# Redesigning a nanobody against a Fulvivirga DUF6702 protein

The target is a DUF6702 family protein from Fulvivirga.

Target sequence: MYSLLTIFALSFFTLVASSANTYHAIYISVTEIELHHSELSTVSIKIFSDDLKAAIQNFSGKSTTEPDATFIDQNKEAVSSYINKYFQLSLNNKKVTLEYIDHTLEGDAYFINFGFRMNAPISPLSIKAEYLMELFPTQQNVVKINFENEQRFLKFDSSTDTQSVNFD

Starting nanobody, numbered sequentially rather than by an antibody scheme: EVQLVESGGGLVQAGGSLRLSCAASGFTISNHMTYWYRQAPGKEREWVAAISSEGNTFYADSVKGRFTISRDNSKNTVYLQMNSLKPEDTAVYYCNVQVRRFLQGNKHYWGQGTQVTVSS

Backbone model:
Amino acid sequence: MYSLLTIFALSFFTLVASSANTYHAIYISVTEIELHHSELSTVSIKIFSDDLKAAIQNFSGKSTTEPDATFIDQNKEAVSSYINKYFQLSLNNKKVTLEYIDHTLEGDAYFINFGFRMNAPISPLSIKAEYLMELFPTQQNVVKINFENEQRFLKFDSSTDTQSVNFD
Amino acid sequence: EVQLVESGGGLVQAGGSLRLSCAASGFTISNHMTYWYRQAPGKEREWVAAISSEGNTFYADSVKGRFTISRDNSKNTVYLQMNSLKPEDTAVYYCNVQVRRFLQGNKHYWGQGTQVTVSS
Repeated sequence: MYSLLTIFALSFFTLVASSANTYHAIYISVTEIELHHSELSTVSIKIFSDDLKAAIQNFSGKSTTEPDATFIDQNKEAVSSYINKYFQLSLNNKKVTLEYIDHTLEGDAYFINFGFRMNAPISPLSIKAEYLMELFPTQQNVVKINFENEQRFLKFDSSTDTQSVNFD
Repeated sequence: EVQLVESGGGLVQAGGSLRLSCAASGFTISNHMTYWYRQAPGKEREWVAAISSEGNTFYADSVKGRFTISRDNSKNTVYLQMNSLKPEDTAVYYCNVQVRRFLQGNKHYWGQGTQVTVSS
């Protein structure tokens, strides 16, 4: 009895797992930070297109177009300002300004790249990742940090304000 | 199959110029962030330049004003024009492409490198 129910449940989840609607039903964004000694470091924010549209409308107070491939180009200043307000990165207690690099739209998600330059020392690395939480109480922002041979994973939600990481 | 092939390296006297090429196959290079890195013997690999999918360019301080990164979409190729070369520019130069993936994480693909030697 339990084996048949377990197999049915796994088969059902397998059939649904490739659906973009499955990921959209979950309020998650993934950010990947690549810290480089060579002075160009990047922040890649992976965010659902409908969620970004809603956030930029709320932030700017202006109606926006459909979240298609042209949306970020038409709203570049507002997107940059929004991200810099709600995603705060500090190295050695010095706040970083993120500069827009480019974006792509892949399925129903934007992949947005920002750049910054870093100097030693970098510790502590402090992160505040609050974007979309002003709209969605269940939003979770996952941040992956790559530095040399080390990785760190942090999760931000409405109960988590700021997190810090040290690299030795 | 994803492949990156660097070419255009060689021996040049200080003050000279070289143009490196990074030819891509198996994907469209203009959809991704492309980097040039270099590694001198006994040293860590260091970033040199980058070009975004939108054509924005970025340079390490040590090469700014001397090197120019560019892309020819019709040839699926990224270039590094290196002018006013110095002996400290001697290294193996590598092309790298960052492929963005939502849940799997970003992945970097590397070429095999091309040697640049600058004699004094």

All structures and binding outcomes here are computed predictions, not laboratory measurements.

## The loops around target Ile101 and Asp102

Design 1. The starting nanobody is the incumbent, the best design so far. Its Phe58 rests on target Leu40 and Ile101, and its Arg101 backbone hydrogen-bonds to target Lys46. Is Phe58→Ser + Arg101→Leu predicted to strengthen or weaken the complex?

Result: It weakens the modelled complex, and the incumbent stays. No reliable pose emerges. Lost hydrophobic contact at position 58 is a plausible cause, but either change could be responsible.

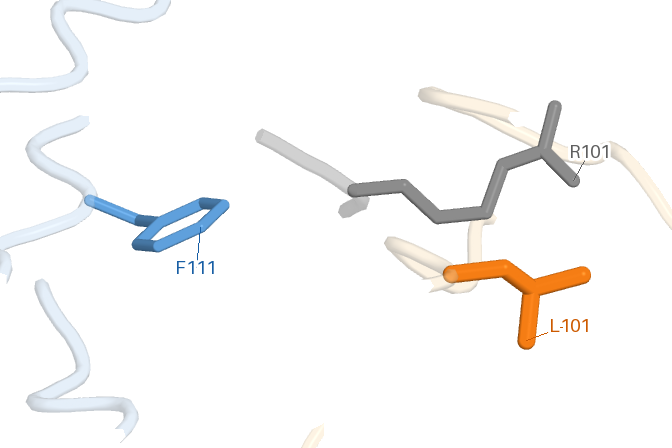
Arg101→Leu overlaid on the earlier pose near target Phe111, with the old side chain gray, the new one orange and the target blue. Dashes in these pictures mark polar contacts in a single prediction; the description keeps to bonds found in a majority of the models.

Design 2. Binder Arg100 forms a salt bridge with target Asp102 and leans on target Phe111. Should Arg100→Trp hurt or help predicted binding?

Result: It hurts and is dropped. The binder's placement becomes uncertain, perhaps because tryptophan's double ring is too bulky here.

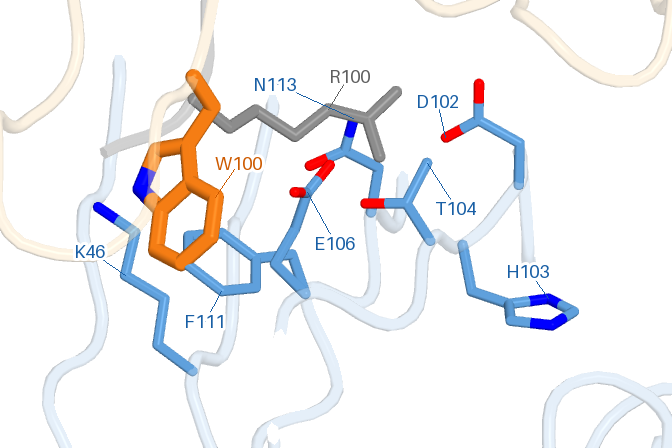
Arg100→Trp overlaid on the earlier pose, with target Lys46, Asp102, Phe111 and Asn113.

Design 3. Binder Phe58 still covers target Leu40 and Ile101, and binder Arg101 bonds through its backbone to target Lys46. Which prediction fits Phe58→Gly + Arg101→Met: better, worse or tie?

Result: Worse, and neither change is kept. There is no dependable pose to inspect. Glycine would leave the hydrophobic patch uncovered, though its effect is not isolated.

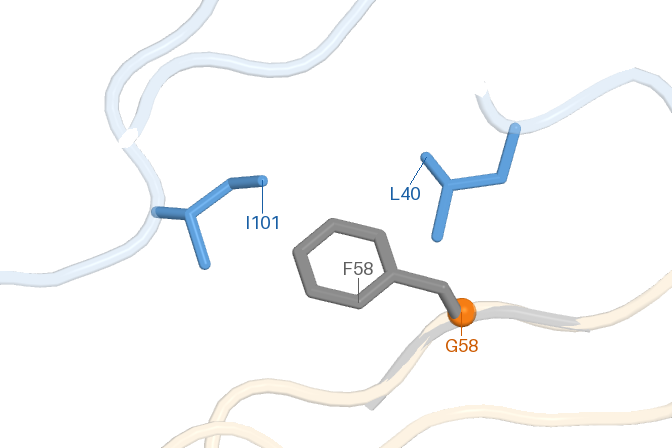
Phe58→Gly overlaid on the earlier pose, with target Leu40 and Ile101.

Design 4. Binder Ser52, in CDR2, sits against target Asp102. Where is Ser52→Tyr predicted to land relative to the incumbent?

Result: Below it, so serine stays. The variant has no convincing pose, and a large ring probably lacks room so close to the target strand.

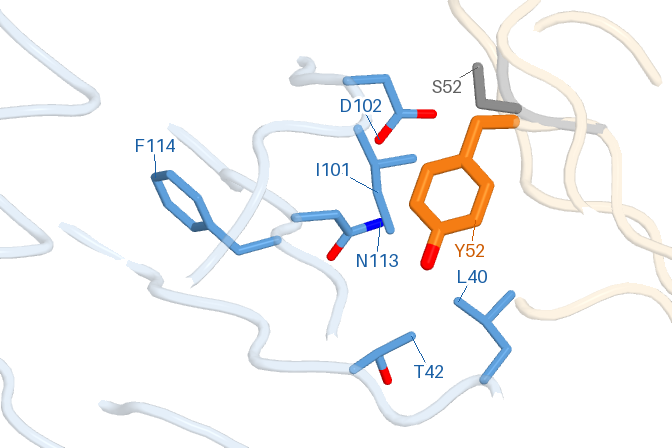
Ser52→Tyr overlaid on the earlier pose, with target Ile101, Asp102 and Asn113.

Design 5. Binder Glu54 touches target Asp102, hydrogen-bonds to target Tyr100 and His103, and forms a salt bridge with target Lys76, but lies near the target's negative Asp73. Should we expect Glu54→Pro to leave binding intact or change it?

Result: Predicted binding changes for the worse, and proline is rejected. The pose is unresolved. Proline cannot make those polar side-chain contacts and may also distort CDR2.

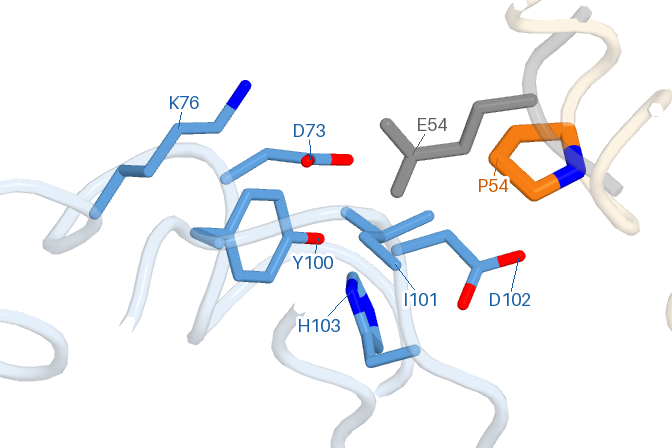
Glu54→Pro with target Asp73, Lys76, Tyr100 and His103.

Design 6. In the binder's CDR1, Met33 lies on target Ile101, while Tyr35 only grazes target Leu40 and Thr42. Does Met33→Phe + Tyr35→Trp strengthen or weaken the modelled complex?

Result: It weakens it, and both changes are dropped. No trustworthy pose remains. Either enlarged side chain could crowd the interface.

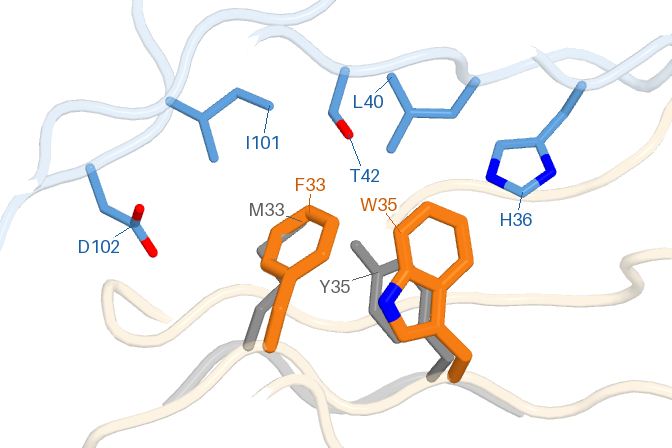
Met33→Phe + Tyr35→Trp with target Leu40, Thr42 and Ile101.

## The strands carrying target His103 and Glu32

Design 7. Binder Ser53 hydrogen-bonds to target Asp102 through both backbone and side chain, and binder Leu103, in CDR3, brushes target Val30. Does Ser53→Arg + Leu103→Phe hurt or help predicted binding?

Result: It helps, giving a new incumbent with a shifted pose. Arg53 keeps the backbone bond, lies against target Asp102 and Thr104, and bonds to the backbone of target His103. Phe103 contacts target Val30, Thr31, Glu32 and Lys144, its backbone bonding to that glutamate. A long, positive side chain plausibly suits the surface around target Asp102, but this pair alone cannot assign credit.

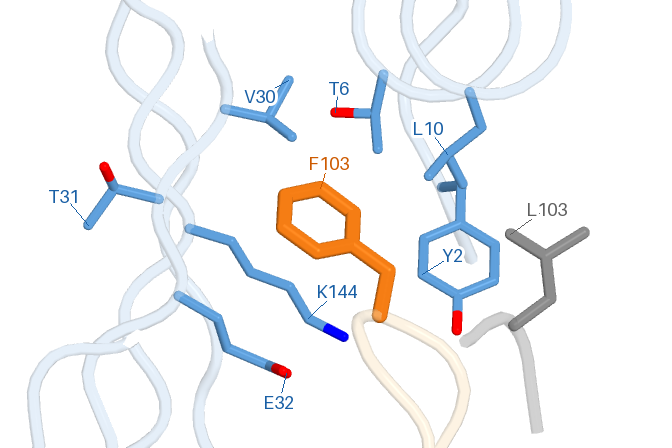
Leu103→Phe with target Val30, Thr31, Glu32 and Lys144, the old binder overlaid on the new pose.

Design 8. Binder Glu54 still pairs with target Lys76, bonds to target Tyr100 and His103, and sits near target Asp73. Is the prediction for Glu54→Gln better, worse or a tie?

Result: Better, and Gln54 is carried forward. It gives up the salt bridge but retains hydrogen bonds to target Tyr100 and His103. Relief of repulsion from target Asp73 probably outweighs the loss.

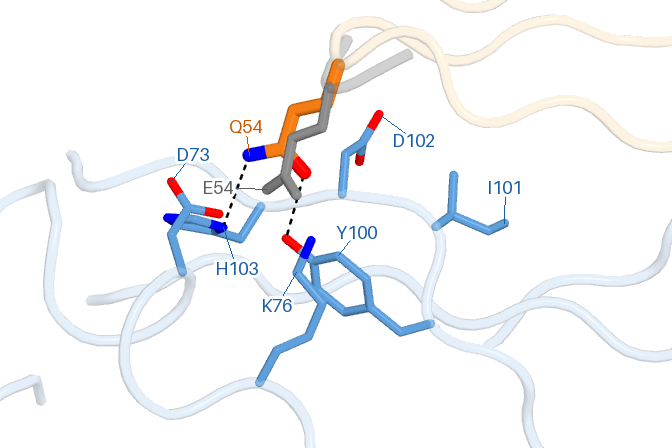
Glu54→Gln with target Asp73, Lys76, Tyr100 and His103.

Design 9. Binder Met33 continues to rest on target Ile101. Where does Met33→Arg land in predicted binding, relative to the incumbent?

Result: Far below it, so methionine stays. The binder cannot be placed reliably. Pressing a charge against a hydrophobic isoleucine is the likely cost.

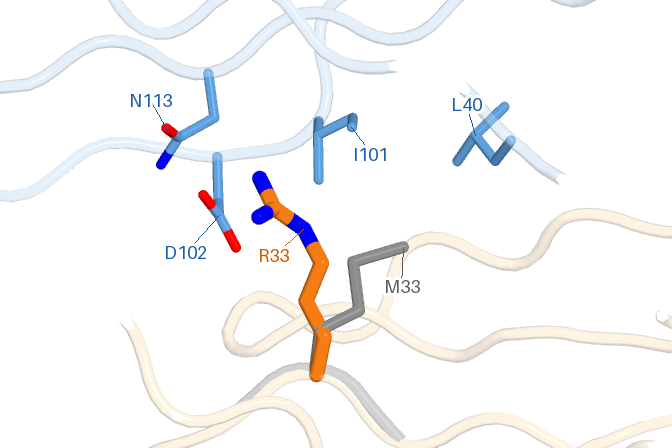
Met33→Arg overlaid on the earlier pose, with target Leu40, Ile101 and Asp102.

Design 10. Binder Arg53 bonds through its backbone to target Asp102 and through its side chain to the backbone of target His103. Should we expect Arg53→Gln to preserve binding or change it?

Result: Predicted binding becomes far worse, with no settled pose, and arginine stays. Glutamine can also donate hydrogen bonds, so arginine's reach or charge seems to matter.

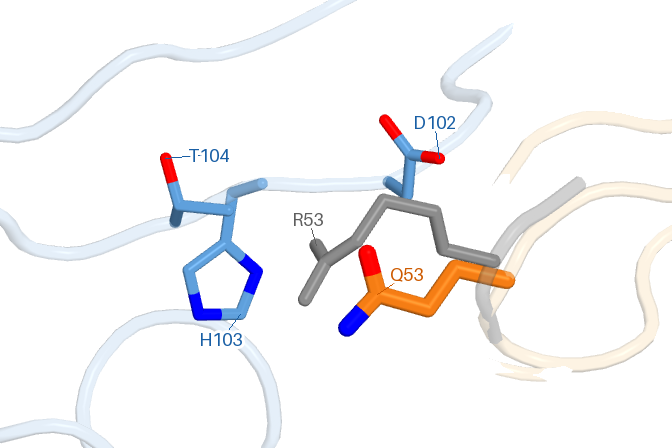
Arg53→Gln with target Asp102, His103 and Thr104.

Design 11. Binder Arg53 holds target Asp102 and His103, while binder Arg100 now touches target Asn113. Is Arg53→Ser + Arg100→Trp predicted to strengthen or weaken the complex?

Result: It weakens it greatly and is discarded. The pose is too uncertain to read. Replacing Arg53 and introducing Trp100 each lose separately, so both may contribute.

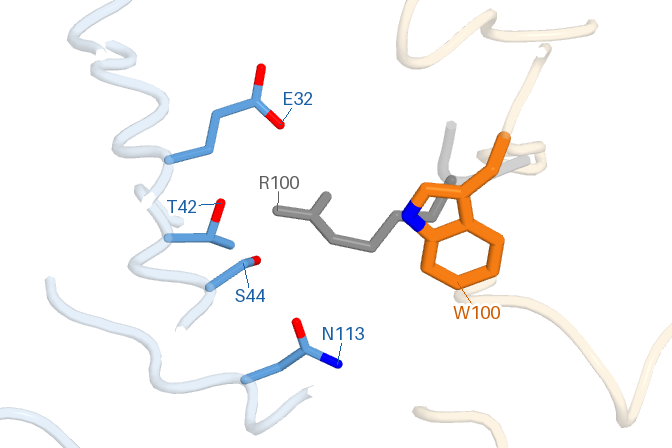
Arg100→Trp overlaid on the earlier pose, with target Glu32, Thr42, Ser44 and Asn113.

Design 12. Binder Phe103 lies against target Val30, Glu32 and Lys144, its backbone bonding to that glutamate. Does Phe103→Leu hurt or help predicted binding?

Result: It helps, and leucine returns to the incumbent. Leu103 keeps those contacts and adds a backbone hydrogen bond to target Lys144, perhaps because a smaller side chain lets the loop settle closer. This suggests that Arg53 drives the gain in design 7.

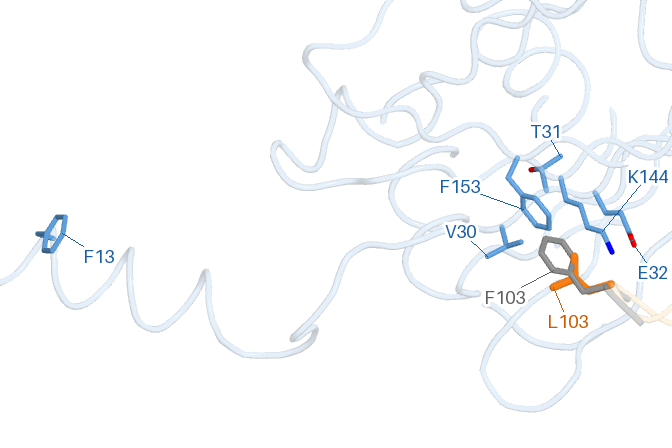
Phe103→Leu with target Val30, Glu32 and Lys144.

## The surface from target Leu40 to Asn113

Design 13. Binder Tyr35 has no consistent target contact, and binder Phe58 now rests on target Glu99 and Ile101. Which prediction fits Tyr35→Met + Phe58→Leu: better, worse or tie?

Result: Better, and both changes are kept. Met35 reaches target Leu40, while Leu58 preserves the contacts of the ring it replaces. Binder Trp47 also gains contact with target Leu40, and binder Asn56 bonds to target Lys76. Flexible hydrophobic side chains may fit this patch better than rings, though neither change is tested alone.

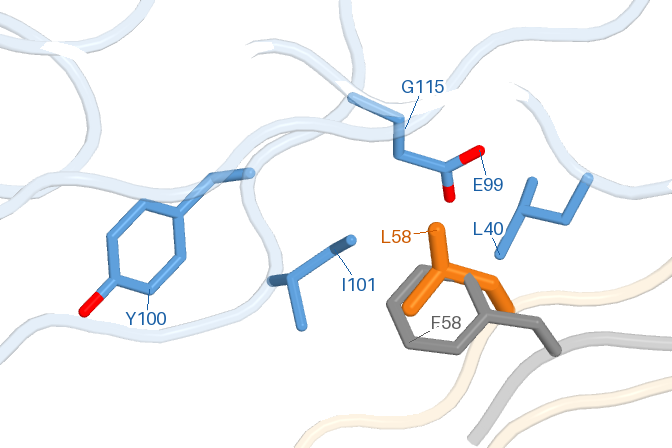
Phe58→Leu with target Leu40, Glu99 and Ile101.

Design 14. Binder Arg101 now only skims target Glu32. Where is Arg101→Gln predicted to land relative to the incumbent?

Result: About on par, so the incumbent stays. Gln101 is just as peripheral, which probably explains the tie. Elsewhere, binder Arg100 gains a hydrogen bond to target Asn113, while binder Asn56 loses its bond to target Lys76.

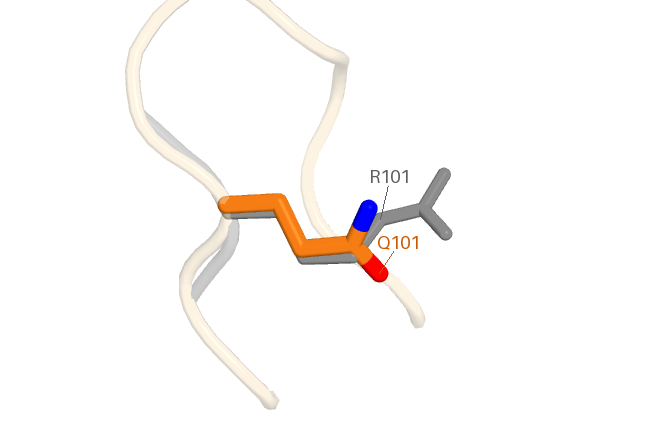
Arg101→Gln, with no target residue near enough to draw.

Design 15. Binder Ser52 touches target Ile101 and Asp102 and bonds to the isoleucine's backbone. Binder Arg100 contacts target Asn113 and again forms a salt bridge with target Asp102. Should we expect Ser52→Gly + Arg100→Phe to leave binding intact or change it?

Result: Predicted binding changes for the better, and both join the incumbent. Gly52 makes only light contact, while Phe100 settles on target Thr42 and Asn113. Binder Arg53 now presses against target Asp102, possibly making up for the lost salt bridge. A single ring may fit where tryptophan does not, or glycine may make room; the effects are not separated.

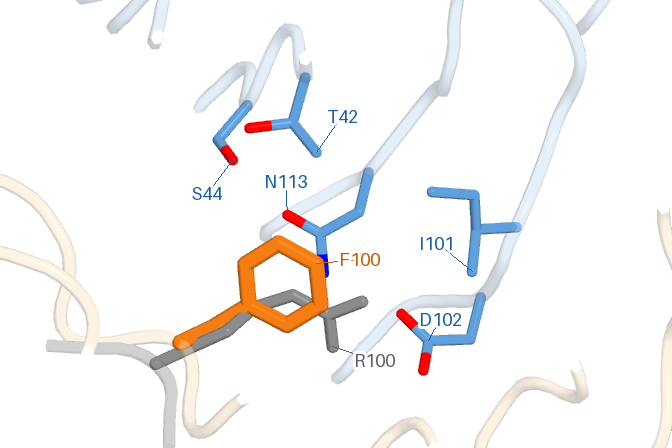
Arg100→Phe with target Thr42, Ser44, Asp102 and Asn113.

## CDR3 and the rim of the site

Design 16. Binder Met33 contacts target Ile101, and binder Gly105 scarcely reaches target Glu34. Does Met33→Ile + Gly105→Arg strengthen or weaken the modelled complex?

Result: It weakens it and is dropped. Ile33 touches target Ile101, Asp102 and Asn113, while Arg105 meets target Asn146 and bonds to the backbones of target Glu148 and Glu150. However, binder Phe102 loses target Glu32 and Ser44, and binder Leu103 loses target Val30. The new contacts may come at the price of unseating CDR3.

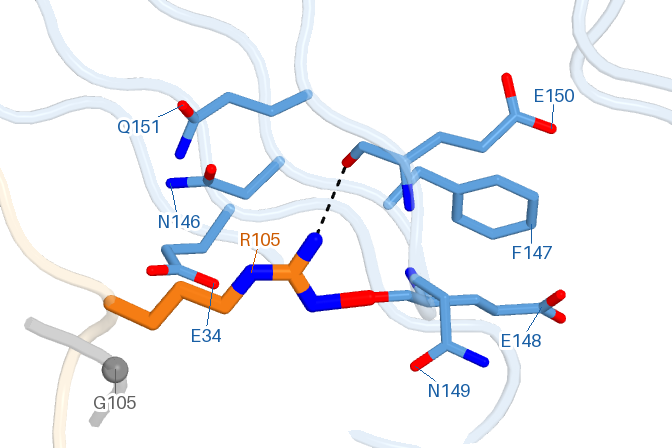
Gly105→Arg with target Glu34, Asn146, Glu148 and Glu150.

Design 17. Binder Asn56 lies on target Tyr100, bonding to its backbone and to target Lys76. Binder Gly105 still grazes target Glu34. Does Asn56→Glu + Gly105→Leu hurt or help predicted binding?

Result: It hurts badly, and the incumbent stays. Glu56 forms a salt bridge with target Lys76 but loses the backbone bond, presumably for lack of a side-chain donor. Leu105 reaches target Asn146, while binder Leu103 loses its packing against target Glu32 and Lys144. Either loss could matter, and both replacements of Gly105 coincide with looser CDR3 packing.

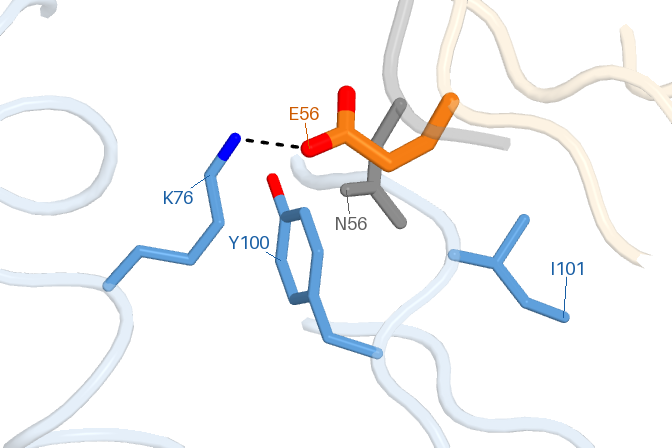
Asn56→Glu with target Lys76, Tyr100 and Ile101.

Design 18. Binder Phe100 covers target Thr42 and Asn113, and binder Leu103 nestles among target Val30, Glu32 and Lys144. Is the prediction for Phe100→Leu + Leu103→Val better, worse or a tie?

Result: Far worse, and neither change is kept. Leu100 retains only target Asn113. Val103 keeps the backbone hydrogen bonds but loses the side-chain packing. The smaller residues probably underfill their sites, and new hydrogen bonds elsewhere do not compensate.

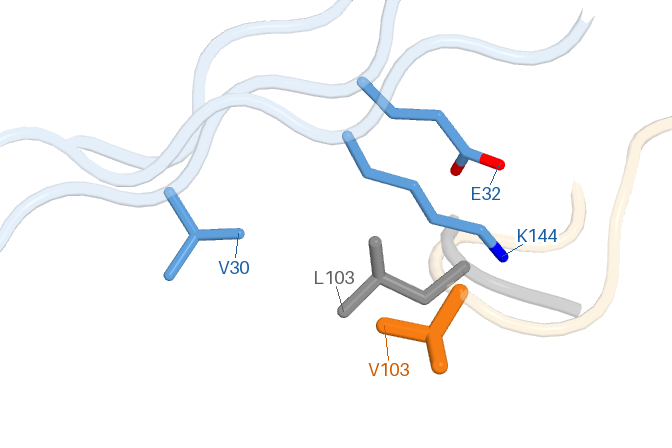
Leu103→Val with target Val30, Glu32 and Lys144.

## The whole interface

The best design overall is design 15, predicted to bind far better than the start. It carries Tyr35→Met + Ser52→Gly + Ser53→Arg + Glu54→Gln + Phe58→Leu + Arg100→Phe.

Final sequence: EVQLVESGGGLVQAGGSLRLSCAASGFTISNHMTMWYRQAPGKEREWVAAIGRQGNTLYADSVKGRFTISRDNSKNTVYLQMNSLKPEDTAVYYCNVQVFRFLQGNKHYWGQGTQVTVSS

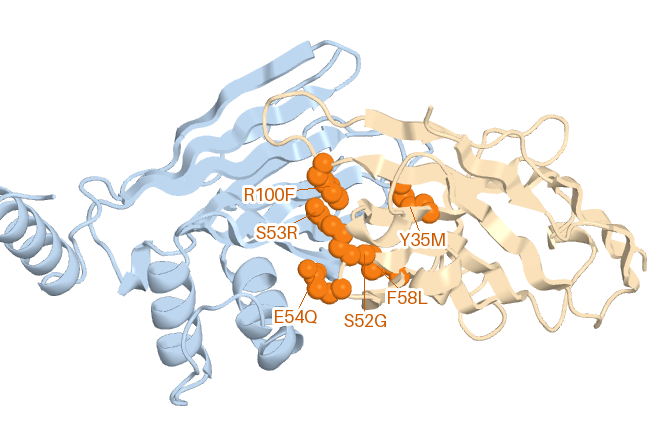
The final complex, with the target pale blue, the binder pale orange and side chains that differ from the start as orange spheres.

The predictions favor a polar CDR2 along the target strand from Tyr100 to His103. Binder Arg53 supplies a long, positive partner for target Asp102, neutral Gln54 hydrogen-bonds without repelling target Asp73, and Asn56 links target Lys76 to the strand's backbone. The first two have direct support from single changes.

Beside this, they favor nonaromatic hydrophobic side chains, binder Met33, Met35 and Leu58, over target Leu40 and Ile101. The binder's framework adds Trp47 on target Leu40 and Arg45 paired with target Glu39. In CDR3, they favor Phe100 on target Thr42 and Asn113, and Leu103 against target Val30, Glu32 and Lys144. The unchanged binder Phe102 spreads across the target strands, while binder position 101 tolerates glutamine.

In the binder, the predictions argue against bulk at 52, glutamine at 53, proline or negative charge at 54, arginine at 33 and tryptophan at 100. Less certainly, because the evidence comes from paired changes, they also disfavor tiny residues at 58, glutamate at 56, shrinking Phe100 and Leu103, and large replacements for Gly105.